User: The target is a putative acetyltransferase from Corallococcus, and the binder is a nanobody; both are numbered sequentially along the chain.
Target sequence: MADRGQDGGGLVGYCCYGPTPMTEHAFDLYWIASAPEVRGQGIGAQLISSMEGDLRRRRARLIRVETSATEAYGPTRGFYASMKYGEEARIRDFYKQGDDLIILTKRL
Starting nanobody, the first parent sequence: QVQLVESGGGLVQPGRSLRLSCAASGYTFGIRGMAWYRQAPGKQRELVASIYRVDIFFYADSVKGRFTISRDNGKNTVYLQMNSLKPEDTAVYYCNVGPGAYWGQGTQVTVSS

Computed backbone of the complex, before any changes:
């Protein structure tokens, strides 16, 4: 079962996360979304910060995010880098030829 | 370029069913998260159902037991089966693929006598 976060401006975005199975202190960020009308207003950063606060209270040590190496995900990777997530691992051609899985992490 | 195209909406009577589809191009679903949202007139867009990988599901309380999200990775498509439709389900339904970057243009569902 996944936990859900909200931003401080009501239901303009969602951050869904939960425990990584078979681990003691790791959590996955499943997805994060905001309404198109509010993109560019820092909603993503607020959602991530709220999630991280909750996870610190739960004594989480590691947050995992799965993303893609393709150009379409460049802005997404840049967003996570700005939130101090870093590349932990890469599996080449995971999704298809030329589309690698990137695992980003942040240690708490 | 990622494109999402929703289809399957329409006008139906209460108690009937519809099945929505969201076909993706330029994007491989794989184990990534996918979601359906809806927006009724004058309201903010709300999460209806989501699926992450094959085994993590979420449903809004207002649709539990009536709606089922599923995916067919071979067709690069996600579905929303909507049973026992109510007037309160009237909205534009949007699909969204995670993490958070891509939305379709929506498909209208109208439930009315």
All structures and changes in binding discussed here are computed by a structure prediction model, and none has been measured in a lab. The first step is P99Q, in CDR3. What does it do?

Advisor: Predicted affinity increases, so P99Q joins the parent sequence. The binder's P99 packs on Y73 and T76 of the target. Q99 instead packs on W31 and I32 and hydrogen-bonds to Y80. Some contacts are lost elsewhere, including packing of the binder's Y27 and R32 on Y73. A likely reason for the net gain is that glutamine's polar side chain can hydrogen-bond, while proline's cannot.

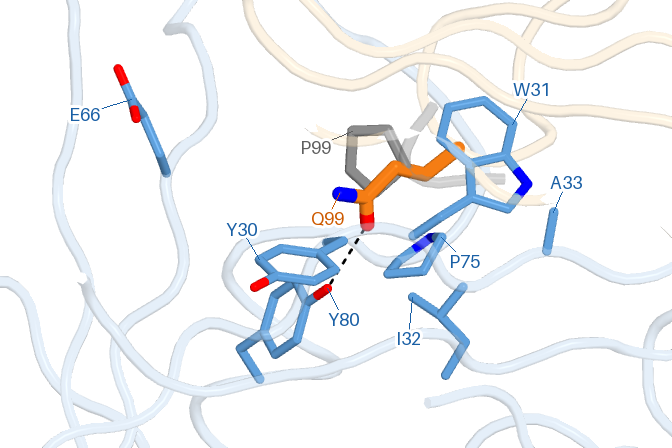
Close-up of P99Q, with the old side chain in gray, the new one in orange and target residues, including W31, I32 and Y80, in blue. In every panel, a dashed line is a polar contact in that particular model; some don't hold up in repeat predictions, and the text doesn't count them.

User: Next is I31R, in CDR1. How does a charged residue do in place of isoleucine?

Advisor: Predicted binding is about unchanged, and the parent sequence keeps I31. That isoleucine only grazes the target's E66 and Y95. R31 forms a salt bridge with E66 but also sits near R64, which carries the same charge. Attraction and repulsion may roughly cancel.

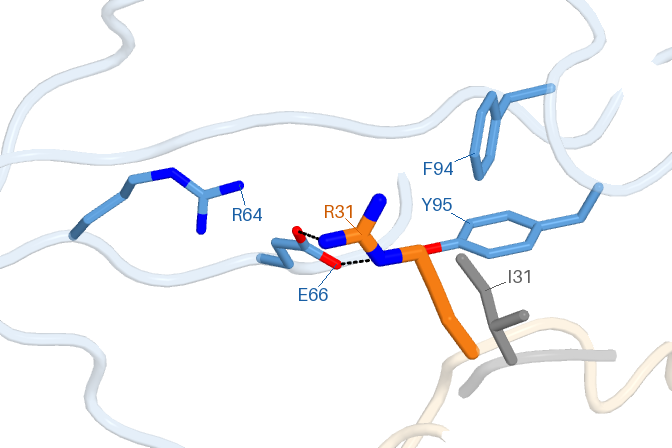
Close-up of I31R near the target's R64, E66, F94 and Y95.

User: Back in CDR3, what about Q99N, which keeps the amide but shortens the side chain?

Advisor: It is predicted to leave affinity about where it was, so Q99 stays. Both residues pack on the target's W31 and I32. Q99 hydrogen-bonds to Y80, whereas N99 does so to the backbone of I32. One polar contact replaces another, which may be why little changes.

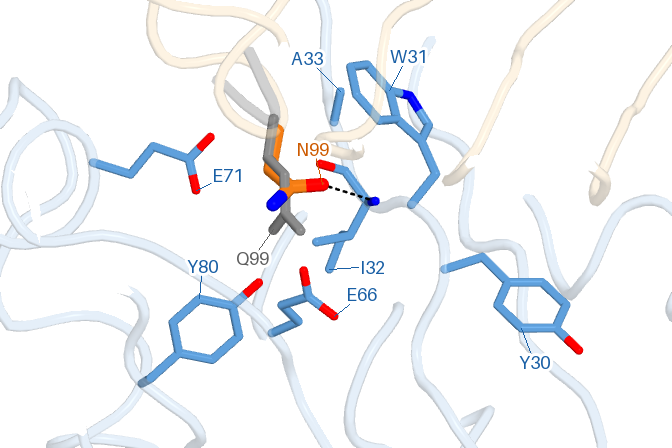
Close-up of Q99N beside the target's W31, I32 and Y80.

User: And N96K, also in CDR3?

Advisor: No clear change in predicted binding, so N96 is kept. Neither side chain does much directly: N96 lightly touches the target's W31 and A33, and the new lysine only A33. The modelled pose shifts, however. The binder's R32 loses a hydrogen bond to S68 and a salt bridge with D99, and its R45 loses one with E37, while its Y27 gains packing on the target's own K96. These contacts don't explain why the prediction holds steady.

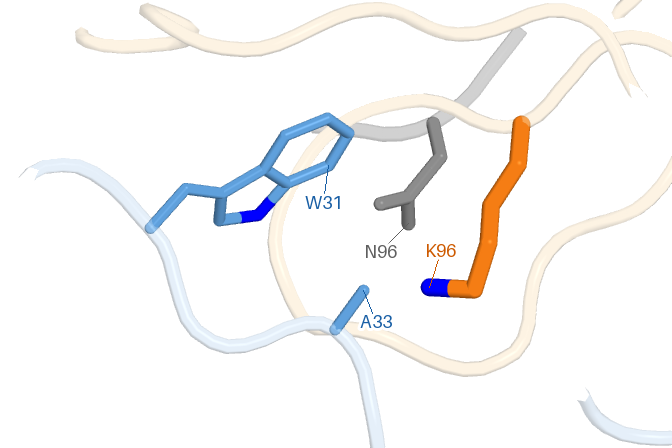
Close-up of N96K near the target's W31 and A33.

User: What does G33A in CDR1 do, adding a single methyl group?

Advisor: Predicted affinity is essentially the same, and the parent sequence retains G33. The glycine makes slight contact with the target's W31, and A33 packs on it more fully. Meanwhile the binder's Q99 loses its hydrogen bond to Y80. The small gain and the loss may offset each other.

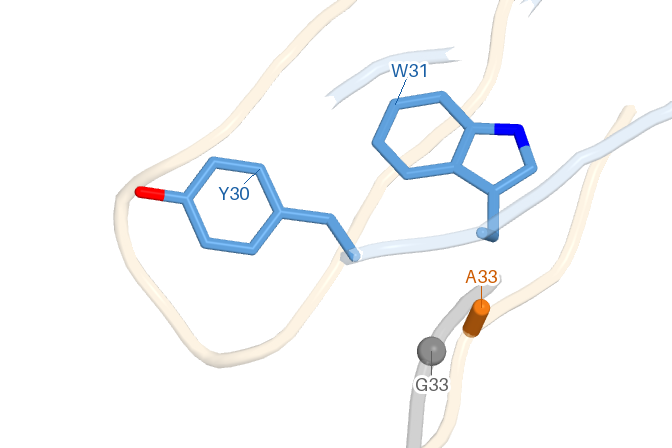
Close-up of G33A beside the target's Y30 and W31.

User: Now Y52G, in CDR2. What happens when that side chain is removed?

Advisor: Predicted binding is weaker, so Y52 remains. Y52 packs on the target's Y30. The model does not place G52 reliably, so its contacts can't be read. Still, glycine has no side chain to replace the aromatic packing, which probably contributes to the drop.

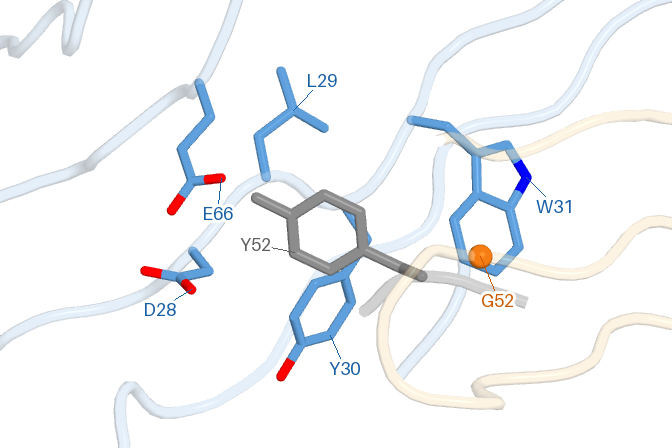
Close-up of Y52G, with the target's D28, L29, Y30, W31 and E66 drawn.

User: The next step joins four substitutions, I31R/M34S/V54Y/F58K: two in CDR1 and two in CDR2. How do they fare together?

Advisor: Together they are predicted to improve binding greatly, and all four enter the parent sequence. V54 has no steady contact with the target, but Y54 packs on P21, D28 and Y30 and hydrogen-bonds to D28 and R64. R31 pairs with E66 and packs on F94. S34 touches W31 as lightly as M34 did, and K58 gives up F58's faint contact with R4. Nearby, the binder's Y52 gains packing on C16, and R53 reaches D28 and the backbone of L29. Some contacts go, including Q99's hydrogen bond to Y80. Y54 adds the most new contacts, but this step cannot divide the credit among the four.

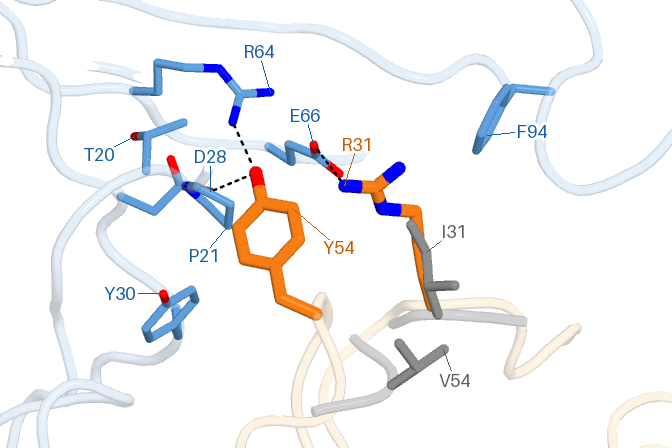
Close-up of V54Y and I31R, the old binder laid onto the new pose, with the target's P21, D28, Y30, R64, E66 and F94 among the residues drawn.

User: From that new parent sequence, what does A101I in CDR3 do?

Advisor: A101I is expected to enhance affinity, and it is carried forward. A101 lightly touches the target's A72, Y73 and G74, while I101 packs on A72 and Y73. The larger hydrophobic side chain probably covers this surface better. The gain comes even though the binder's R31 now lies close to the like-charged R64.

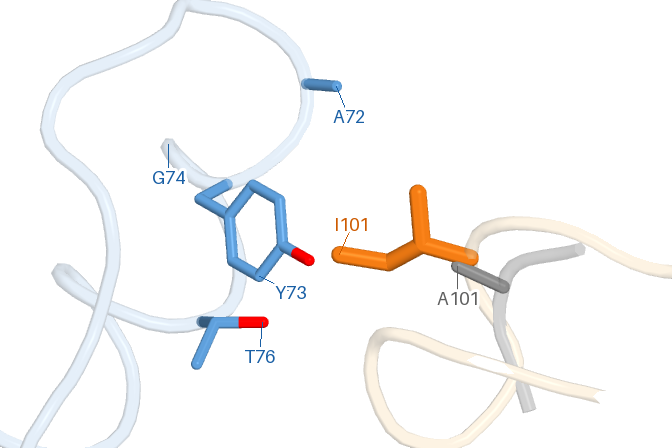
Close-up of A101I against the target's A72, Y73, G74 and T76.

User: Position 96 again, this time N96D. Does a negative charge suit it?

Advisor: Predicted affinity decreases sharply, and N96 stays. D96 actually packs on the target's W31, which N96 only brushes. Elsewhere the binder's T28 loses its hydrogen bond to the backbone of Y95, and Q99 its packing on I32, while framework residues Y37 and Q44 gain packing on Y14 and G10. This mix of gains and losses doesn't account for so large a fall.

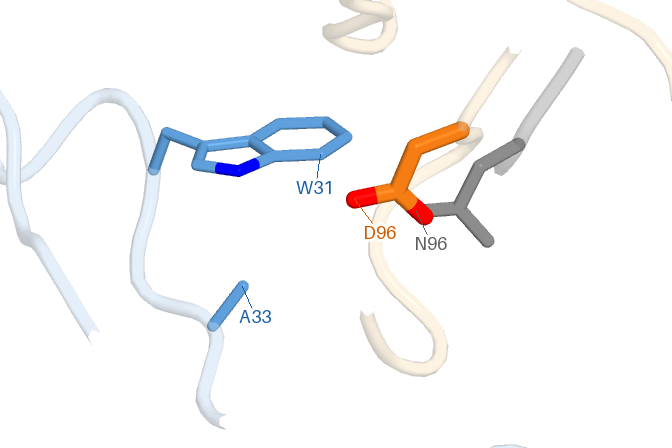
Close-up of N96D near the target's W31 and A33.

User: What about G98A, another small change in CDR3?

Advisor: It is predicted to impair binding severely, so the parent sequence keeps G98. The glycine just touches the target's W31 and Y73, and A98 packs on Y73. The added contact gives no hint of a penalty. Perhaps the site has no room for even one more methyl group, but the contacts alone don't show that.

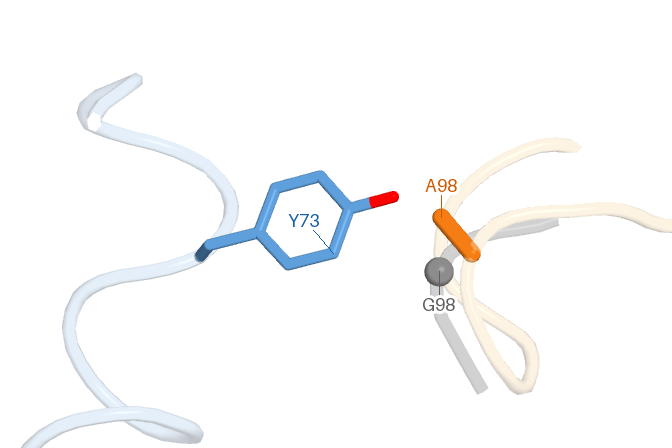
Close-up of G98A beside the target's Y73.

User: And G30S, in CDR1?

Advisor: Predicted binding neither rises nor falls appreciably, and G30 is retained. Glycine has no steady contact here, while S30 packs on the target's Y95. Serine is small, so the extra contact may be too minor to matter.

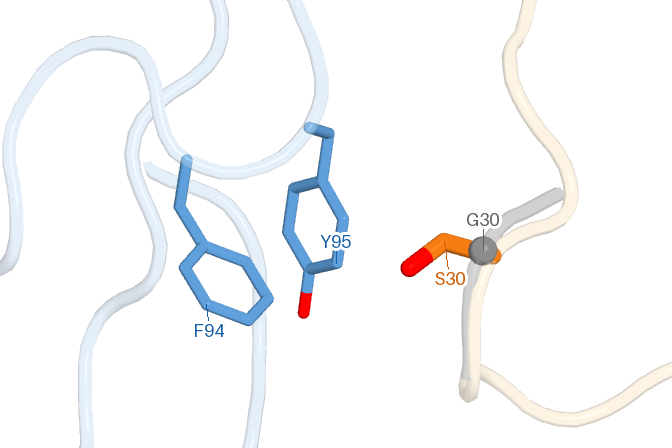
Close-up of G30S near the target's F94 and Y95.

User: Then R32F, which puts an aromatic ring in place of a charge in CDR1?

Advisor: Predicted binding is far weaker, and R32 stays. R32 packs on the target's Y95 and forms a salt bridge with D99. F32 packs on more residues, namely E66, T67, S68, Y73 and Y95, but the pose shifts. T28 loses its hydrogen bond to the backbone of Y95, and R31 its packing on F94. Phenylalanine cannot replace the charge pairing with D99, which may be part of the cost.

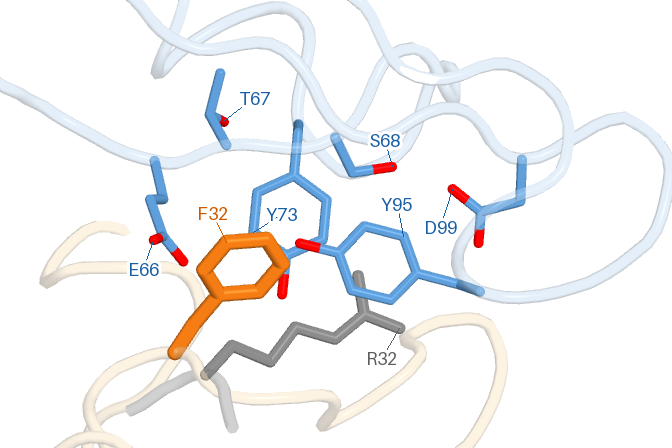
Close-up of R32F among the target's E66, T67, S68, Y73, Y95 and D99.

User: Next door is R31L. Can a greasy side chain stand in for arginine there?

Advisor: Not according to the prediction: affinity is expected to fall steeply, so R31 is kept. R31 holds a salt bridge with the target's E66 and packs on F94, despite having R64 nearby. L31 makes no steady contact, and the binder's T28 also lets go of Y95. Losing the positive charge that pairs with E66 is a plausible cause.

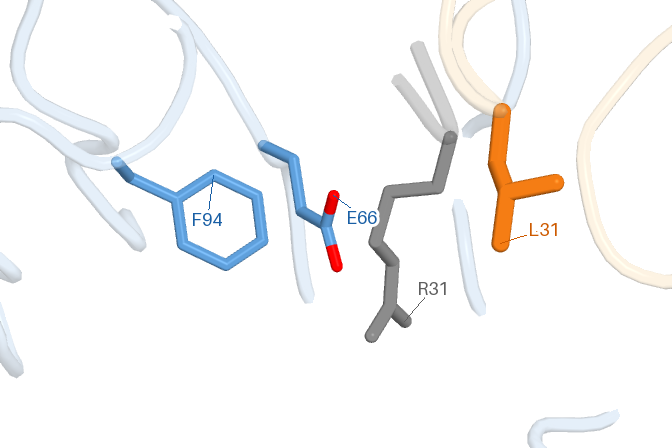
Close-up of R31L near the target's E66 and F94.

User: Now another set of four, Y27V/S34N/R53Q/N96D, spread over all three CDRs. What is the result?

Advisor: This combination is predicted to reduce affinity drastically, and none of it is adopted. R53 forms salt bridges with the target's D28 and E66 and hydrogen-bonds to the backbone of L29; Q53 keeps only a hydrogen bond to D28 and packing on Y30. V27 packs on Y73, N34 touches W31 as lightly as S34 does, and D96 packs on W31. Since N96D alone already gives a similarly severe drop, the harm from the other three can't be judged. Loss of R53's charge may add to it.

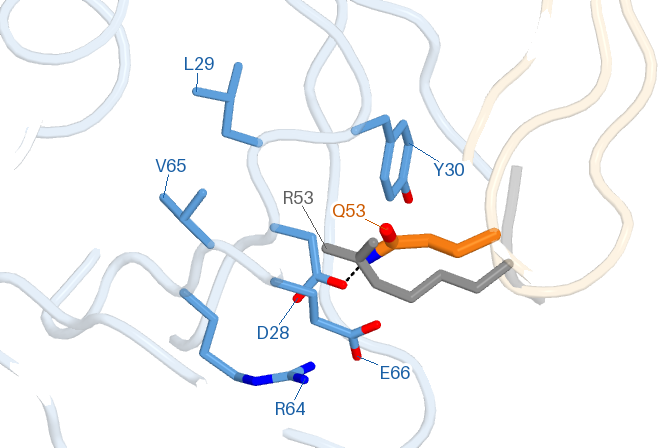
Close-up of R53Q, with the target's D28, L29, Y30, R64, V65 and E66 drawn.

User: G33 comes up again, now as G33P. Does proline behave like alanine there?

Advisor: No. Predicted binding becomes much weaker, and G33 remains. P33 packs on the target's W31, as A33 did in the earlier step, so that contact is not the problem. The losses lie elsewhere: T28's hydrogen bond to the backbone of Y95, Q99's packing on I32 and I101's packing on A72. Proline is rigid, which may disturb the loop in a way alanine does not.

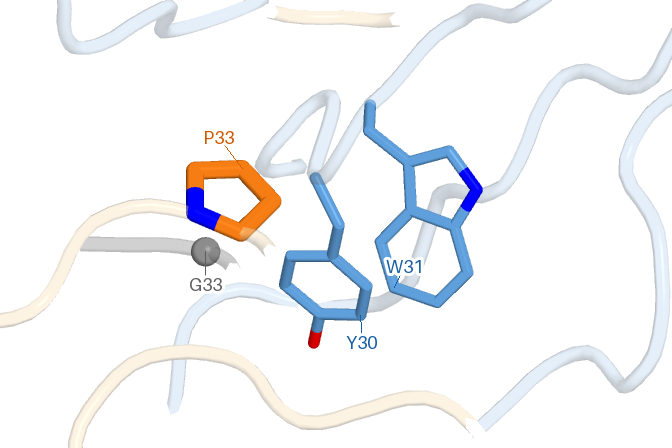
Close-up of G33P beside the target's Y30 and W31.

User: What does Y54S do in CDR2, keeping a hydroxyl but losing the ring?

Advisor: Predicted affinity drops heavily, so Y54 is kept. Y54 packs on the target's P21, D28 and Y30 and hydrogen-bonds to D28 and R64; S54 has no steady contact. Y52 also loses its packing on C16, and R53 its packing on D28. Serine is probably too small to replace the tyrosine.

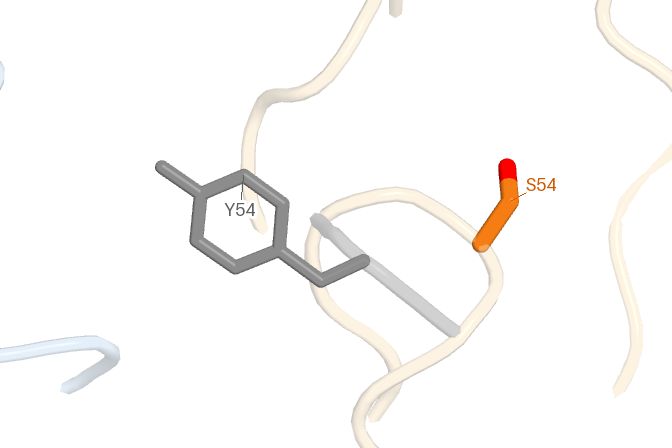
Close-up of Y54S, the old binder laid onto the new pose, with no target residue close enough to be drawn.

User: And Y54L, which keeps some bulk but no ring or hydroxyl?

Advisor: Again, much weaker predicted binding, and the parent sequence is unchanged. L54 makes no steady contact either, and Y52 loses its packing on C16 and W31. R45 gains a salt bridge with the target's E37, without rescuing the prediction. Leucine offers neither aromaticity nor hydrogen bonding, so bulk alone does not seem to be enough.

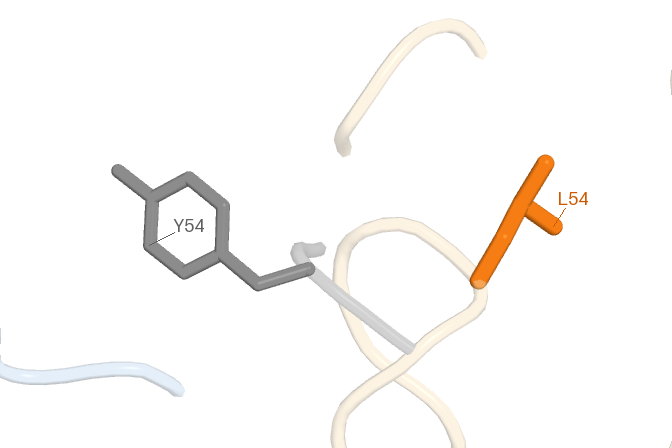
Close-up of Y54L, the old binder laid onto the new pose, with no target residue close enough to be drawn.

User: Which sequence is the overall best, and what does this target want from a binder?

Advisor: The best is the parent sequence carrying P99Q, I31R, M34S, V54Y, F58K and A101I, whose predicted binding is far stronger than the starting design's.
Final sequence: QVQLVESGGGLVQPGRSLRLSCAASGYTFGRRGSAWYRQAPGKQRELVASIYRYDIFKYADSVKGRFTISRDNGKNTVYLQMNSLKPEDTAVYYCNVGQGIYWGQGTQVTVSS

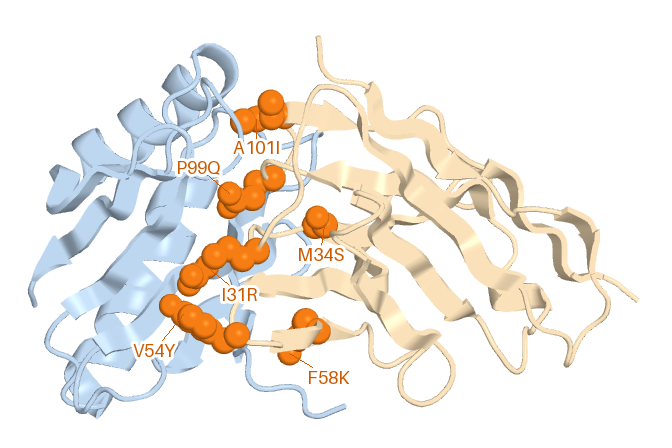
The whole final complex, with the target in pale blue, the binder in pale orange and the side chains that differ from the start as orange spheres.

The predictions favor an aromatic, hydrogen-bonding residue at position 54, where tyrosine meets the target's P21, D28, Y30 and R64 and neither serine nor leucine substitutes. Y52 beside it also appears to need its ring, to pack on Y30. In CDR1, arginines suit the target's acidic residues: R31 pairs with E66 and R32 with D99. R31's value seems to depend on its surroundings, since I31R alone changes little in the earlier parent sequence. R53 pairs with D28 and E66, but its importance is untested on its own.

In CDR3, position 99 favors a polar amide, with glutamine and asparagine about equal, and position 101 favors a larger hydrophobic side chain against A72 and Y73. The things to avoid are aspartate at 96, even a methyl group at 98 and proline at 33, although alanine at 33 is tolerated. M34S and F58K arrive only in combination, so their own effects remain unknown. Finally, more contacts do not guarantee stronger predicted binding: R32F, G98A and N96D all gain packing and still fare far worse.